The target is a DUF3194 domain-containing protein from Thermoprotei, and the binder is a nanobody.

Target sequence: MKKKYVINLGINLNSLTETFLEELVIKVNEFIRRSIVSKINLGRDLEVNTSITVELSNSLTCDVLVELISSKPIPIEYEVIIDNIIDDAFKLLEDMLLEVSSNDSGSKH

Starting nanobody: QVQLVESGGGLVQAGGSLRLSCAASGSIRRAYMIGWYRQAPGKQRELVAAIYAGGSIGYADSVKGRFTLSRDNAKNTVYLQMNSLKPEDTAVYYCNVFSVKDYWGQGTQVTVSS

Computed backbone of the complex, before any changes:
């Protein structure tokens, strides 16, 4: 499953550091993997691959890919579960963006 | 800042029950996941049970039907009721609050004797 987030927040993108963007990727990935483990029966024959890419230019985008790999048929309901998990991960990402924006003093010399 | 204090661990015979508590010193209203992890000697830390912001609860397959996760918002506390305990449940149990910041307790030992 592949989903894309495009920022729709009125925050100052120029204040976002590379370190913070790396933290976003780590947090989004951690949330997705923890959510999958708790909501999907992985067993021994189901493998999960995740890929998160955050890009900052004139806008901020986050691309999420979740792949399920199994020797057995994968239940159809897992697509809905993963879709909802990714949507919740984007809400976490927005909350992180809002928090760093609210903590930014904005003050310069 | 949120501090998490676990309690309720101890030694119990197989088939017995324990109730773990995790008291939070700060607001956990903005948490995306709140729950319990465990780590046995020589093993990786694994999810046991978690409550999601939408109220749904997930359990690891190894504990489904035996463990119950619950929350008391007035007390800012999360509980793990552990029934039908087995020796393989022996581990240090950690409370976790996953939000924009990630908070962990110090852990409480659970030992299940055969």
């Amino acid at each position: 499953m592949k989903k894309k987030y495009v920022i729709n927040l009125g925050i100052n993108l120029n204040s976002l550091t590379e370190t913070f963007l790396e933290e976003l990727v780590i947090k989004v990935n951690e949330f997705i993997r923890r959510s999958i483990v708790s909501k999907i029966n992985l067993g021994r024959d189901l493998e999960v691959n995740t890929s998160i890419t955050v890009e900052l230019s004139n806008s901020l985008t986050c691309d999420v890919l979740v792949e399920l790999i199994s020797s057995k048929p994968i239940p159809i309901e897992y697509e809905v579960i993963i879709d909802n998990i990714i949507d919740d991960a984007f809400k976490l990402l927005e909350d992180m963006l809002l928090e760093v924006s609210s903590n930014d003093s904005g003050s310069k010399h | 800042q949120v501090q998490l204090v676990e309690s309720g661990g101890g030694l119990v015979q197989a088939g017995g029950s324990l109730r773990l508590s995790c008291a939070a010193s700060g607001s956990i209203r903005r948490a995306y996941m709140i729950g319990w992890y465990r780590q046995a000697p020589g093993k990786q830390r694994e999810l046991v049970a978690a409550i999601y912001a939408g109220g749904s609860i997930g359990y690891a397959d190894s504990v489904k039907g035996r463990f119950t996760l619950s929350r008391d918002n007035a007390k800012n506390t999360v509980y793990l009721q552990m029934n039908s305990l087995k020796p393989e449940d022996t581990a240090v149990y950690y409370c976790n609050v996953f939000s924009v910041k990630d908070y962990w307790g110090q852990g409480t030992q659970v030992t299940v004797s055969s």

Every structure and binding effect described here was computed; none was measured in a lab.

The first variant carried S99G, in the nanobody's third binding loop, CDR3 (both chains are numbered sequentially). Ser99 used its backbone, not its side chain, to hydrogen-bond to the target's Lys27. With the starting design as the point of comparison, the predicted binding outcome for S99G was a gain. Gly99 kept that backbone bond, while the nanobody's Tyr32 picked up a hydrogen bond to the backbone of the target's Leu92. The serine side chain had made no contact of its own, so losing it probably cost little. S99G was carried forward, and this design became the reference.

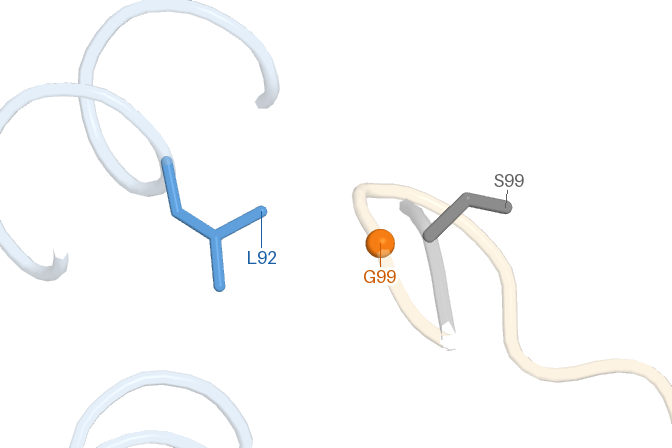
Close-up of S99G beside the target's Leu92, with the old side chain in gray, the new one in orange and target residues in blue. Each close-up shows one of several predicted models, with close polar atoms joined by dashes; the discussion ignores those that don't recur across predictions.

Next came V100S, one position along CDR3. Val100 made a backbone hydrogen bond to the target's Lys27 and packed against its Asp95, Met96 and Glu99. The model estimated that V100S greatly diminished binding. Ser100 made a hydrogen bond to Glu99, but the packing and the backbone bond to Lys27 were both gone. A small polar side chain probably can't replace valine's greasy contact with Met96. The reference stayed as it was.

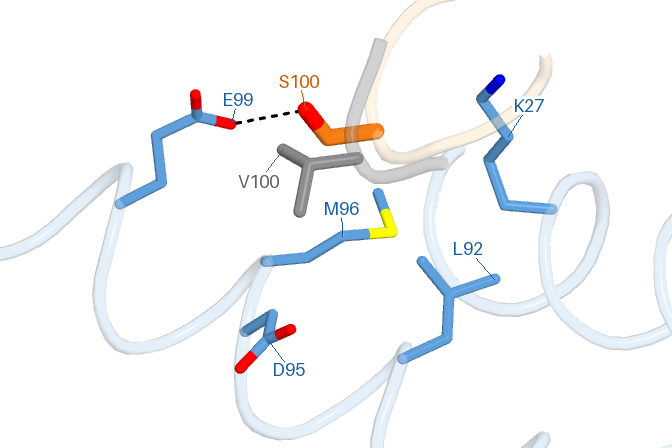
Close-up of V100S with the target's Lys27, Leu92, Asp95, Met96 and Glu99.

Another variant paired G99A/V100I. In the reference, both residues made backbone hydrogen bonds to the target's Lys27, and Val100 also packed on Asp95, Met96 and Glu99. For complex formation with the target, the predicted consequence of G99A/V100I was a loss. Both backbone bonds survived, and Ile100 still packed on Met96 and Glu99, though not on Asp95. The nanobody's Tyr32 lost its contacts with the target's Lys91 and its bond to the Leu92 backbone. The added bulk may have shifted the loop, but the pair can't say which mutation mattered. Neither was kept.

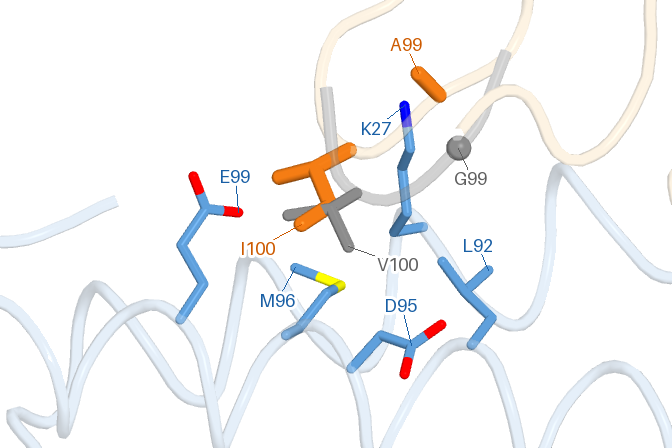
Close-up of G99A/V100I with the target's Lys27, Leu92, Asp95, Met96 and Glu99.

Y52F/F98Q touched two loops at once. Tyr52, in CDR2, packed on the target's Ser35, Ser38 and Lys39 and hydrogen-bonded to Ser38. Phe98, in CDR3, packed on Lys27, Glu30, Phe31 and Arg34. Put simply, Y52F/F98Q was predicted to make this binder stick to the target far less tightly. Neither new residue could be placed reliably in the model, so there are no new contacts to interpret. Replacing aromatic Phe98 with polar glutamine is a plausible culprit, though the pair doesn't isolate it. The reference was unchanged.

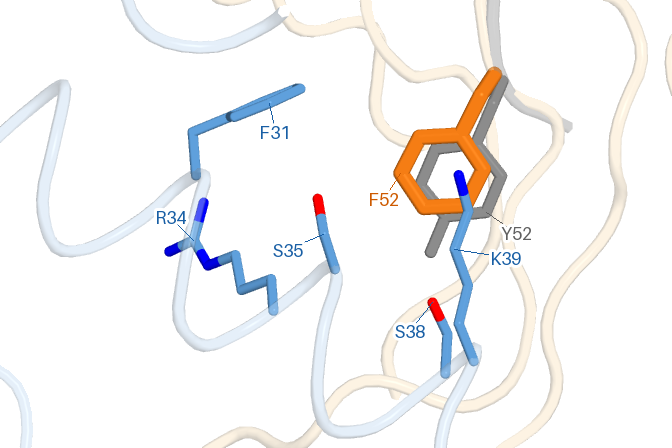
Close-up of Y52F with the target's Phe31, Arg34, Ser35, Ser38 and Lys39.

Y52Q then tested position 52 alone, where Tyr52 had the same contacts with Ser35, Ser38 and Lys39 on the target. With the reference as the point of comparison, the predicted binding outcome for Y52Q was a gain. Gln52 hydrogen-bonded to Ser35 and packed on Lys39, but it gave up Ser38, and the nanobody's Met33 lost its packing on the target's Phe31. The contacts don't explain the improvement: on paper, this was a trade for less. Y52Q joined the reference.

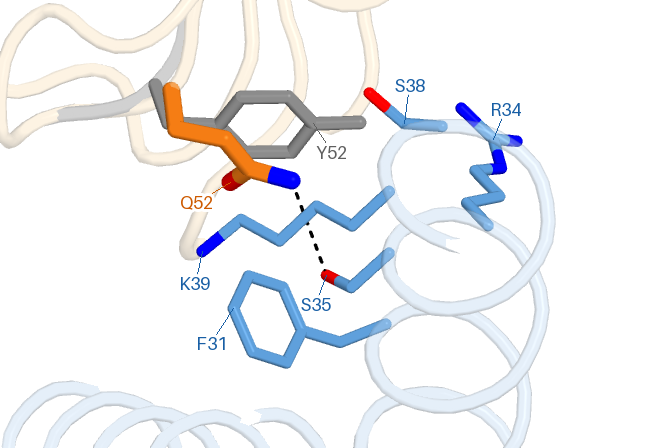
Close-up of Y52Q with the target's Phe31, Arg34, Ser35, Ser38 and Lys39.

G58N added a side chain near the end of CDR2, where Gly58 made only marginal contact with the target's Ser38. The model estimated that G58N did not noticeably change binding. Asn58 hydrogen-bonded to Ser38 and packed on both Ser38 and Lys39. Those contacts may merely have offset the cost of burying a polar side chain. Gly58 stayed.

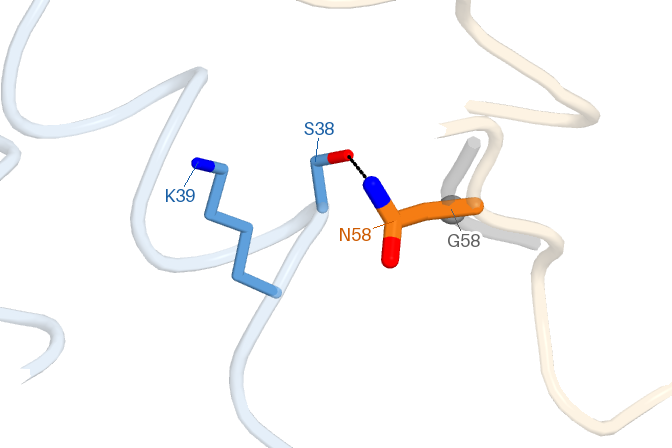
Close-up of G58N with the target's Ser38 and Lys39.

G99S put serine back at position 99, this time alongside Gln52. Gly99 was making its backbone hydrogen bond to the target's Lys27. For complex formation, the predicted consequence of G99S was a large loss. The backbone bond remained, and Gln52 gained a hydrogen bond to Ser38, but the nanobody's Tyr32 lost its contacts with Lys91 and its bond to the Leu92 backbone. Even a small side chain seems unwelcome here, probably because space is tight. Gly99 stayed.

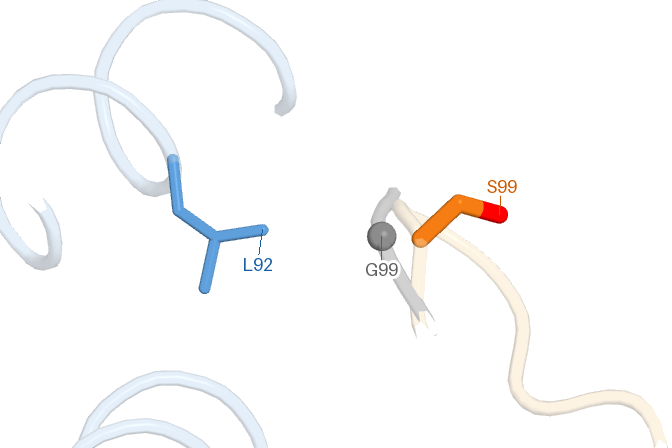
Close-up of G99S beside the target's Leu92.

M33I/K101Y changed CDR1 and CDR3 together. Met33 packed on the target's Arg34 and Ser35, while Lys101 only grazed its Lys27. Put simply, M33I/K101Y was predicted to make this binder stick to the target more tightly. Ile33 packed on Phe31 and Arg34, and Tyr101 both packed on and hydrogen-bonded to Glu99. Removing a positive charge from beside Lys27 may have helped, but the two contributions weren't separated. Both mutations entered the reference.

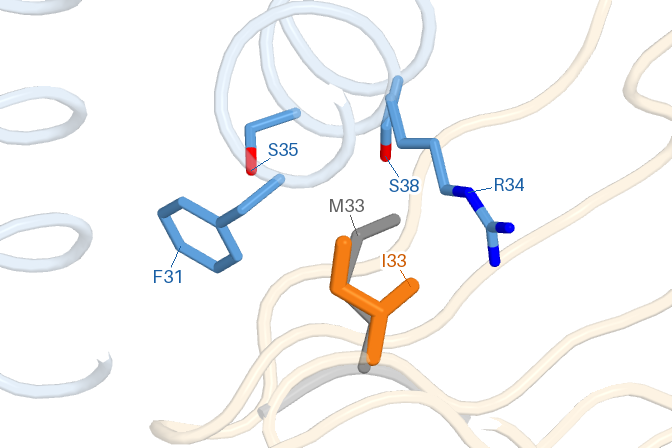
Close-up of M33I with the target's Phe31, Arg34, Ser35 and Ser38.

Q52V/G58T/G99W followed. Gln52 hydrogen-bonded to the target's Ser35 and packed on Lys39, Gly58 lay near Ser38, and Gly99 held Lys27 through its backbone. With the reference as the point of comparison, the predicted binding outcome for Q52V/G58T/G99W was a loss. Val52 packed on Ser35 and Lys39, and Thr58 on Ser38, but Trp99 lost the backbone bond and made only loose contacts. Its bulk is a likely problem, given how serine fared there, though three mutations moved at once. None was kept.

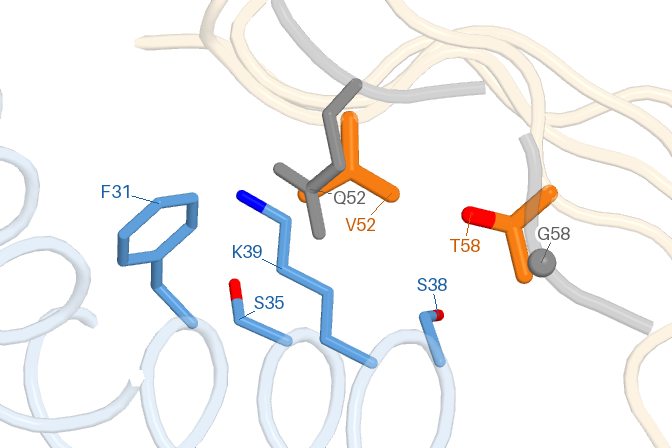
Close-up of Q52V/G58T with the target's Phe31, Ser35, Ser38 and Lys39.

G58N was tried again, now beside Ile33 and Tyr101. Gly58 still made only slight contact with the target's Ser38. The model estimated that G58N left binding about the same. Asn58 hydrogen-bonded to Ser38 and packed on it, and once more the added contact brought no visible benefit, perhaps for the same reason as before. The reference kept Gly58.

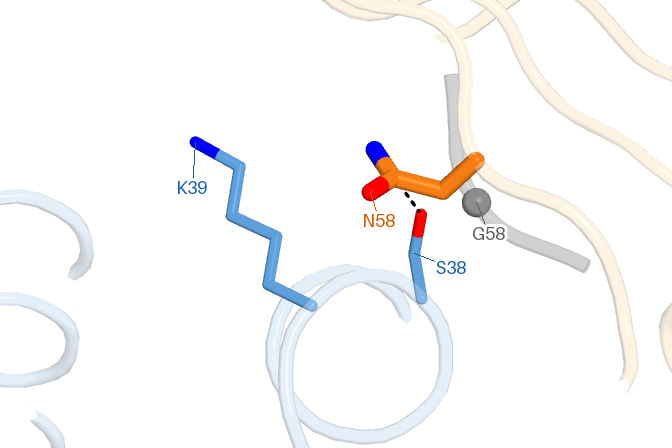
Close-up of G58N in the updated reference, with the target's Ser38 and Lys39.

Y32H/Q52W/G58N reworked CDR1 and CDR2. Tyr32 packed on the target's Phe31, Lys91, Leu92 and Asp95, with hydrogen bonds to Asp95 and to the backbone of Lys91 and Leu92. Gln52 touched Ser35 and Lys39, and Gly58 little more than Ser38. For complex formation, the predicted consequence of Y32H/Q52W/G58N was a gain. His32 kept its bond to Asp95 but lost the two backbone bonds. Trp52 packed on Phe31, Ser35, Ser38 and Lys39 and hydrogen-bonded to Ser35, while Asn58 hydrogen-bonded to Lys39. Trp52's broad aromatic surface is a plausible contributor, but the trio can't prove it. All three were carried forward.

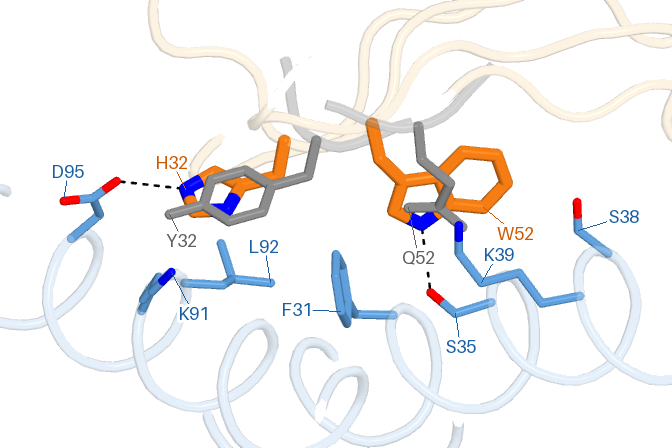
Close-up of Y32H/Q52W with the target's Phe31, Ser35, Ser38, Lys39, Lys91, Leu92 and Asp95.

R30A/I33E/W52E altered the charge of CDR1 and CDR2. Arg30 formed a salt bridge with the target's Asp95, Ile33 packed on Phe31 and Arg34, and Trp52 covered Phe31, Ser35, Ser38 and Lys39. Put simply, R30A/I33E/W52E was predicted to make this binder stick to the target less tightly. Ala30 made no steady contact. Glu33 paired with Arg34 and Glu52 with Lys39, but Glu52 also sat near the like-charged Asp88, and the nanobody's Asp102 lost its salt bridge to Arg34. The new charge pairs probably didn't repay the lost packing. The reference held.

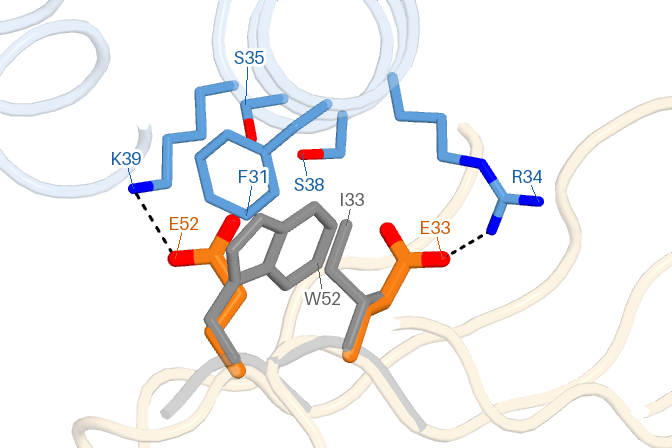
Close-up of I33E/W52E with the target's Phe31, Arg34, Ser35, Ser38 and Lys39.

H32Y/W52Y/Y101R revisited three positions. His32 packed on the target's Phe31, Lys91 and Leu92 and bonded to Asp95, Trp52 covered the Phe31-to-Lys39 stretch, and Tyr101 contacted Glu99. With the reference as the point of comparison, the predicted binding outcome for H32Y/W52Y/Y101R was a large loss. Tyr32 regained its backbone bonds and Arg101 formed a salt bridge with Glu99, yet Tyr52 reached only Ser38. That smaller footprint may be part of the reason, but the mutations weren't separated. All three were dropped.

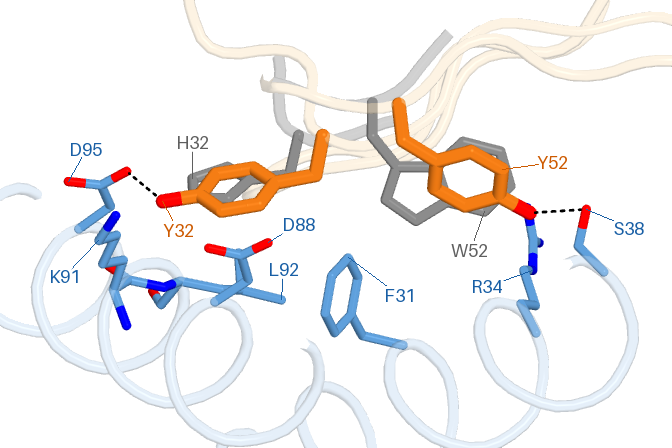
Close-up of H32Y/W52Y with the target's Phe31, Arg34, Ser38, Asp88, Lys91, Leu92 and Asp95.

Y101D isolated position 101, where Tyr101 packed on and hydrogen-bonded to the target's Glu99. The model estimated that Y101D made almost no difference to binding. Asp101 lost both contacts and came only loosely near Lys27. Tyrosine's contacts with Glu99 therefore seem to contribute little overall. Tyr101 stayed.

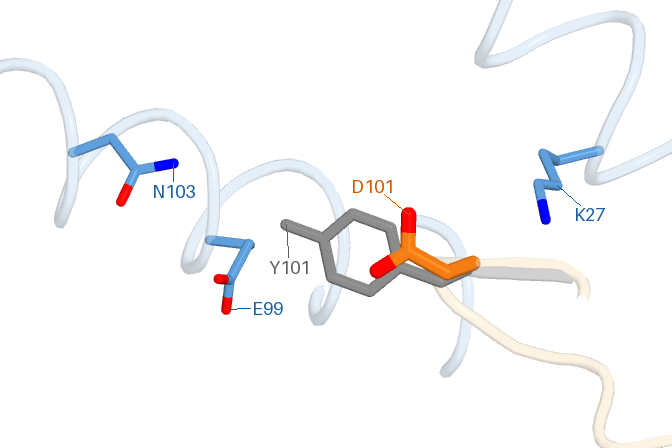
Close-up of Y101D with the target's Lys27, Glu99 and Asn103.

F98Y/G99W changed neighbors in CDR3. Phe98 packed on the target's Lys27, Glu30, Phe31, Arg34 and Leu92, while Gly99 made its backbone bond to Lys27. For complex formation, the predicted consequence of F98Y/G99W was a large loss. Tyr98 gained a hydrogen bond to Glu30 but lost Leu92, and Trp99 kept the backbone bond. Bulk at position 99 is again a reasonable suspect, though tyrosine's added polarity can't be ruled out. Neither mutation was kept.

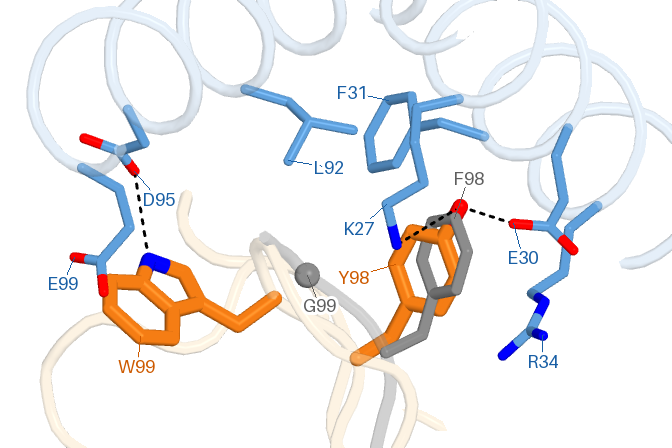
Close-up of F98Y/G99W with the target's Lys27, Glu30, Phe31, Arg34, Leu92, Asp95 and Glu99.

I33L swapped one greasy side chain for another of the same size. Ile33 packed on the target's Phe31 and Arg34. Put simply, I33L was predicted to make this binder stick to the target less tightly. Leu33 still packed on Arg34 but lost Phe31, and the nanobody's Tyr37 lost its hydrogen bond to Arg34. Leucine's different shape probably fits this spot less well. Ile33 stayed.

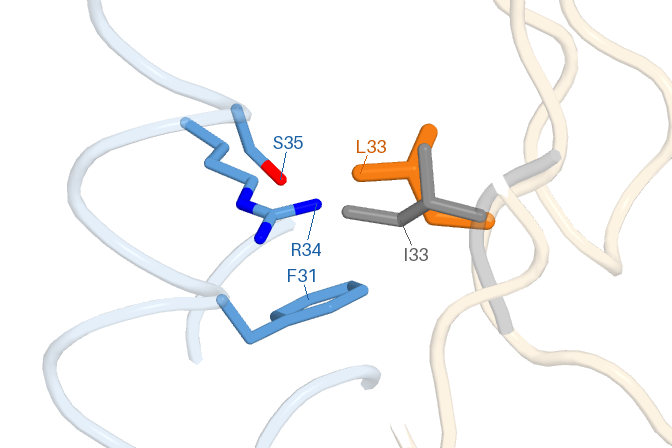
Close-up of I33L with the target's Phe31, Arg34 and Ser35.

The best design overall was therefore the one carrying Y32H/M33I/Y52W/G58N/S99G/K101Y, with predicted binding far stronger than the starting nanobody's.

Best design: QVQLVESGGGLVQAGGSLRLSCAASGSIRRAHIIGWYRQAPGKQRELVAAIWAGGSINYADSVKGRFTLSRDNAKNTVYLQMNSLKPEDTAVYYCNVFGVYDYWGQGTQVTVSS

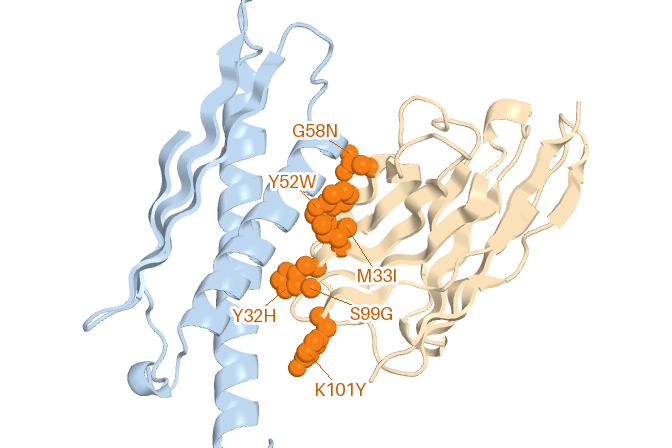
The whole complex, with the target in pale blue, the binder in pale orange and the side chains that differ from the start as orange spheres.

What this target seems to want is a greasy, closely fitted center with matched charges around it. The predictions favor keeping Val100 against the target's Met96, since serine there was costly. They favor Phe98 over the target's Phe31 and Leu92, although both replacements were tested alongside other mutations. Position 99 calls for glycine: serine alone was harmful, and every variant with alanine or tryptophan there also did worse.

At position 33, isoleucine beat leucine in a direct test. Position 52 is less settled. Glutamine beat tyrosine on its own, and tryptophan arrived in a successful trio, while valine, glutamate and a return to tyrosine all appeared in weaker combinations. A broad aromatic such as tryptophan is a reasonable choice, but not a proven one. His32 is likewise untested alone.

Around the rim, the modelled salt bridges from the binder's Arg30 to the target's Asp95, and from Asp102 to Arg34, look worth preserving, though neither was tested in isolation. Positions 58 and 101 appear more forgiving: asparagine at 58 was neutral by itself, as was aspartate in place of tyrosine at 101. The things to avoid are bulk at 99, polarity at 100, and trading packing for charge at 33 and 52, with the last warning resting on a single combined variant.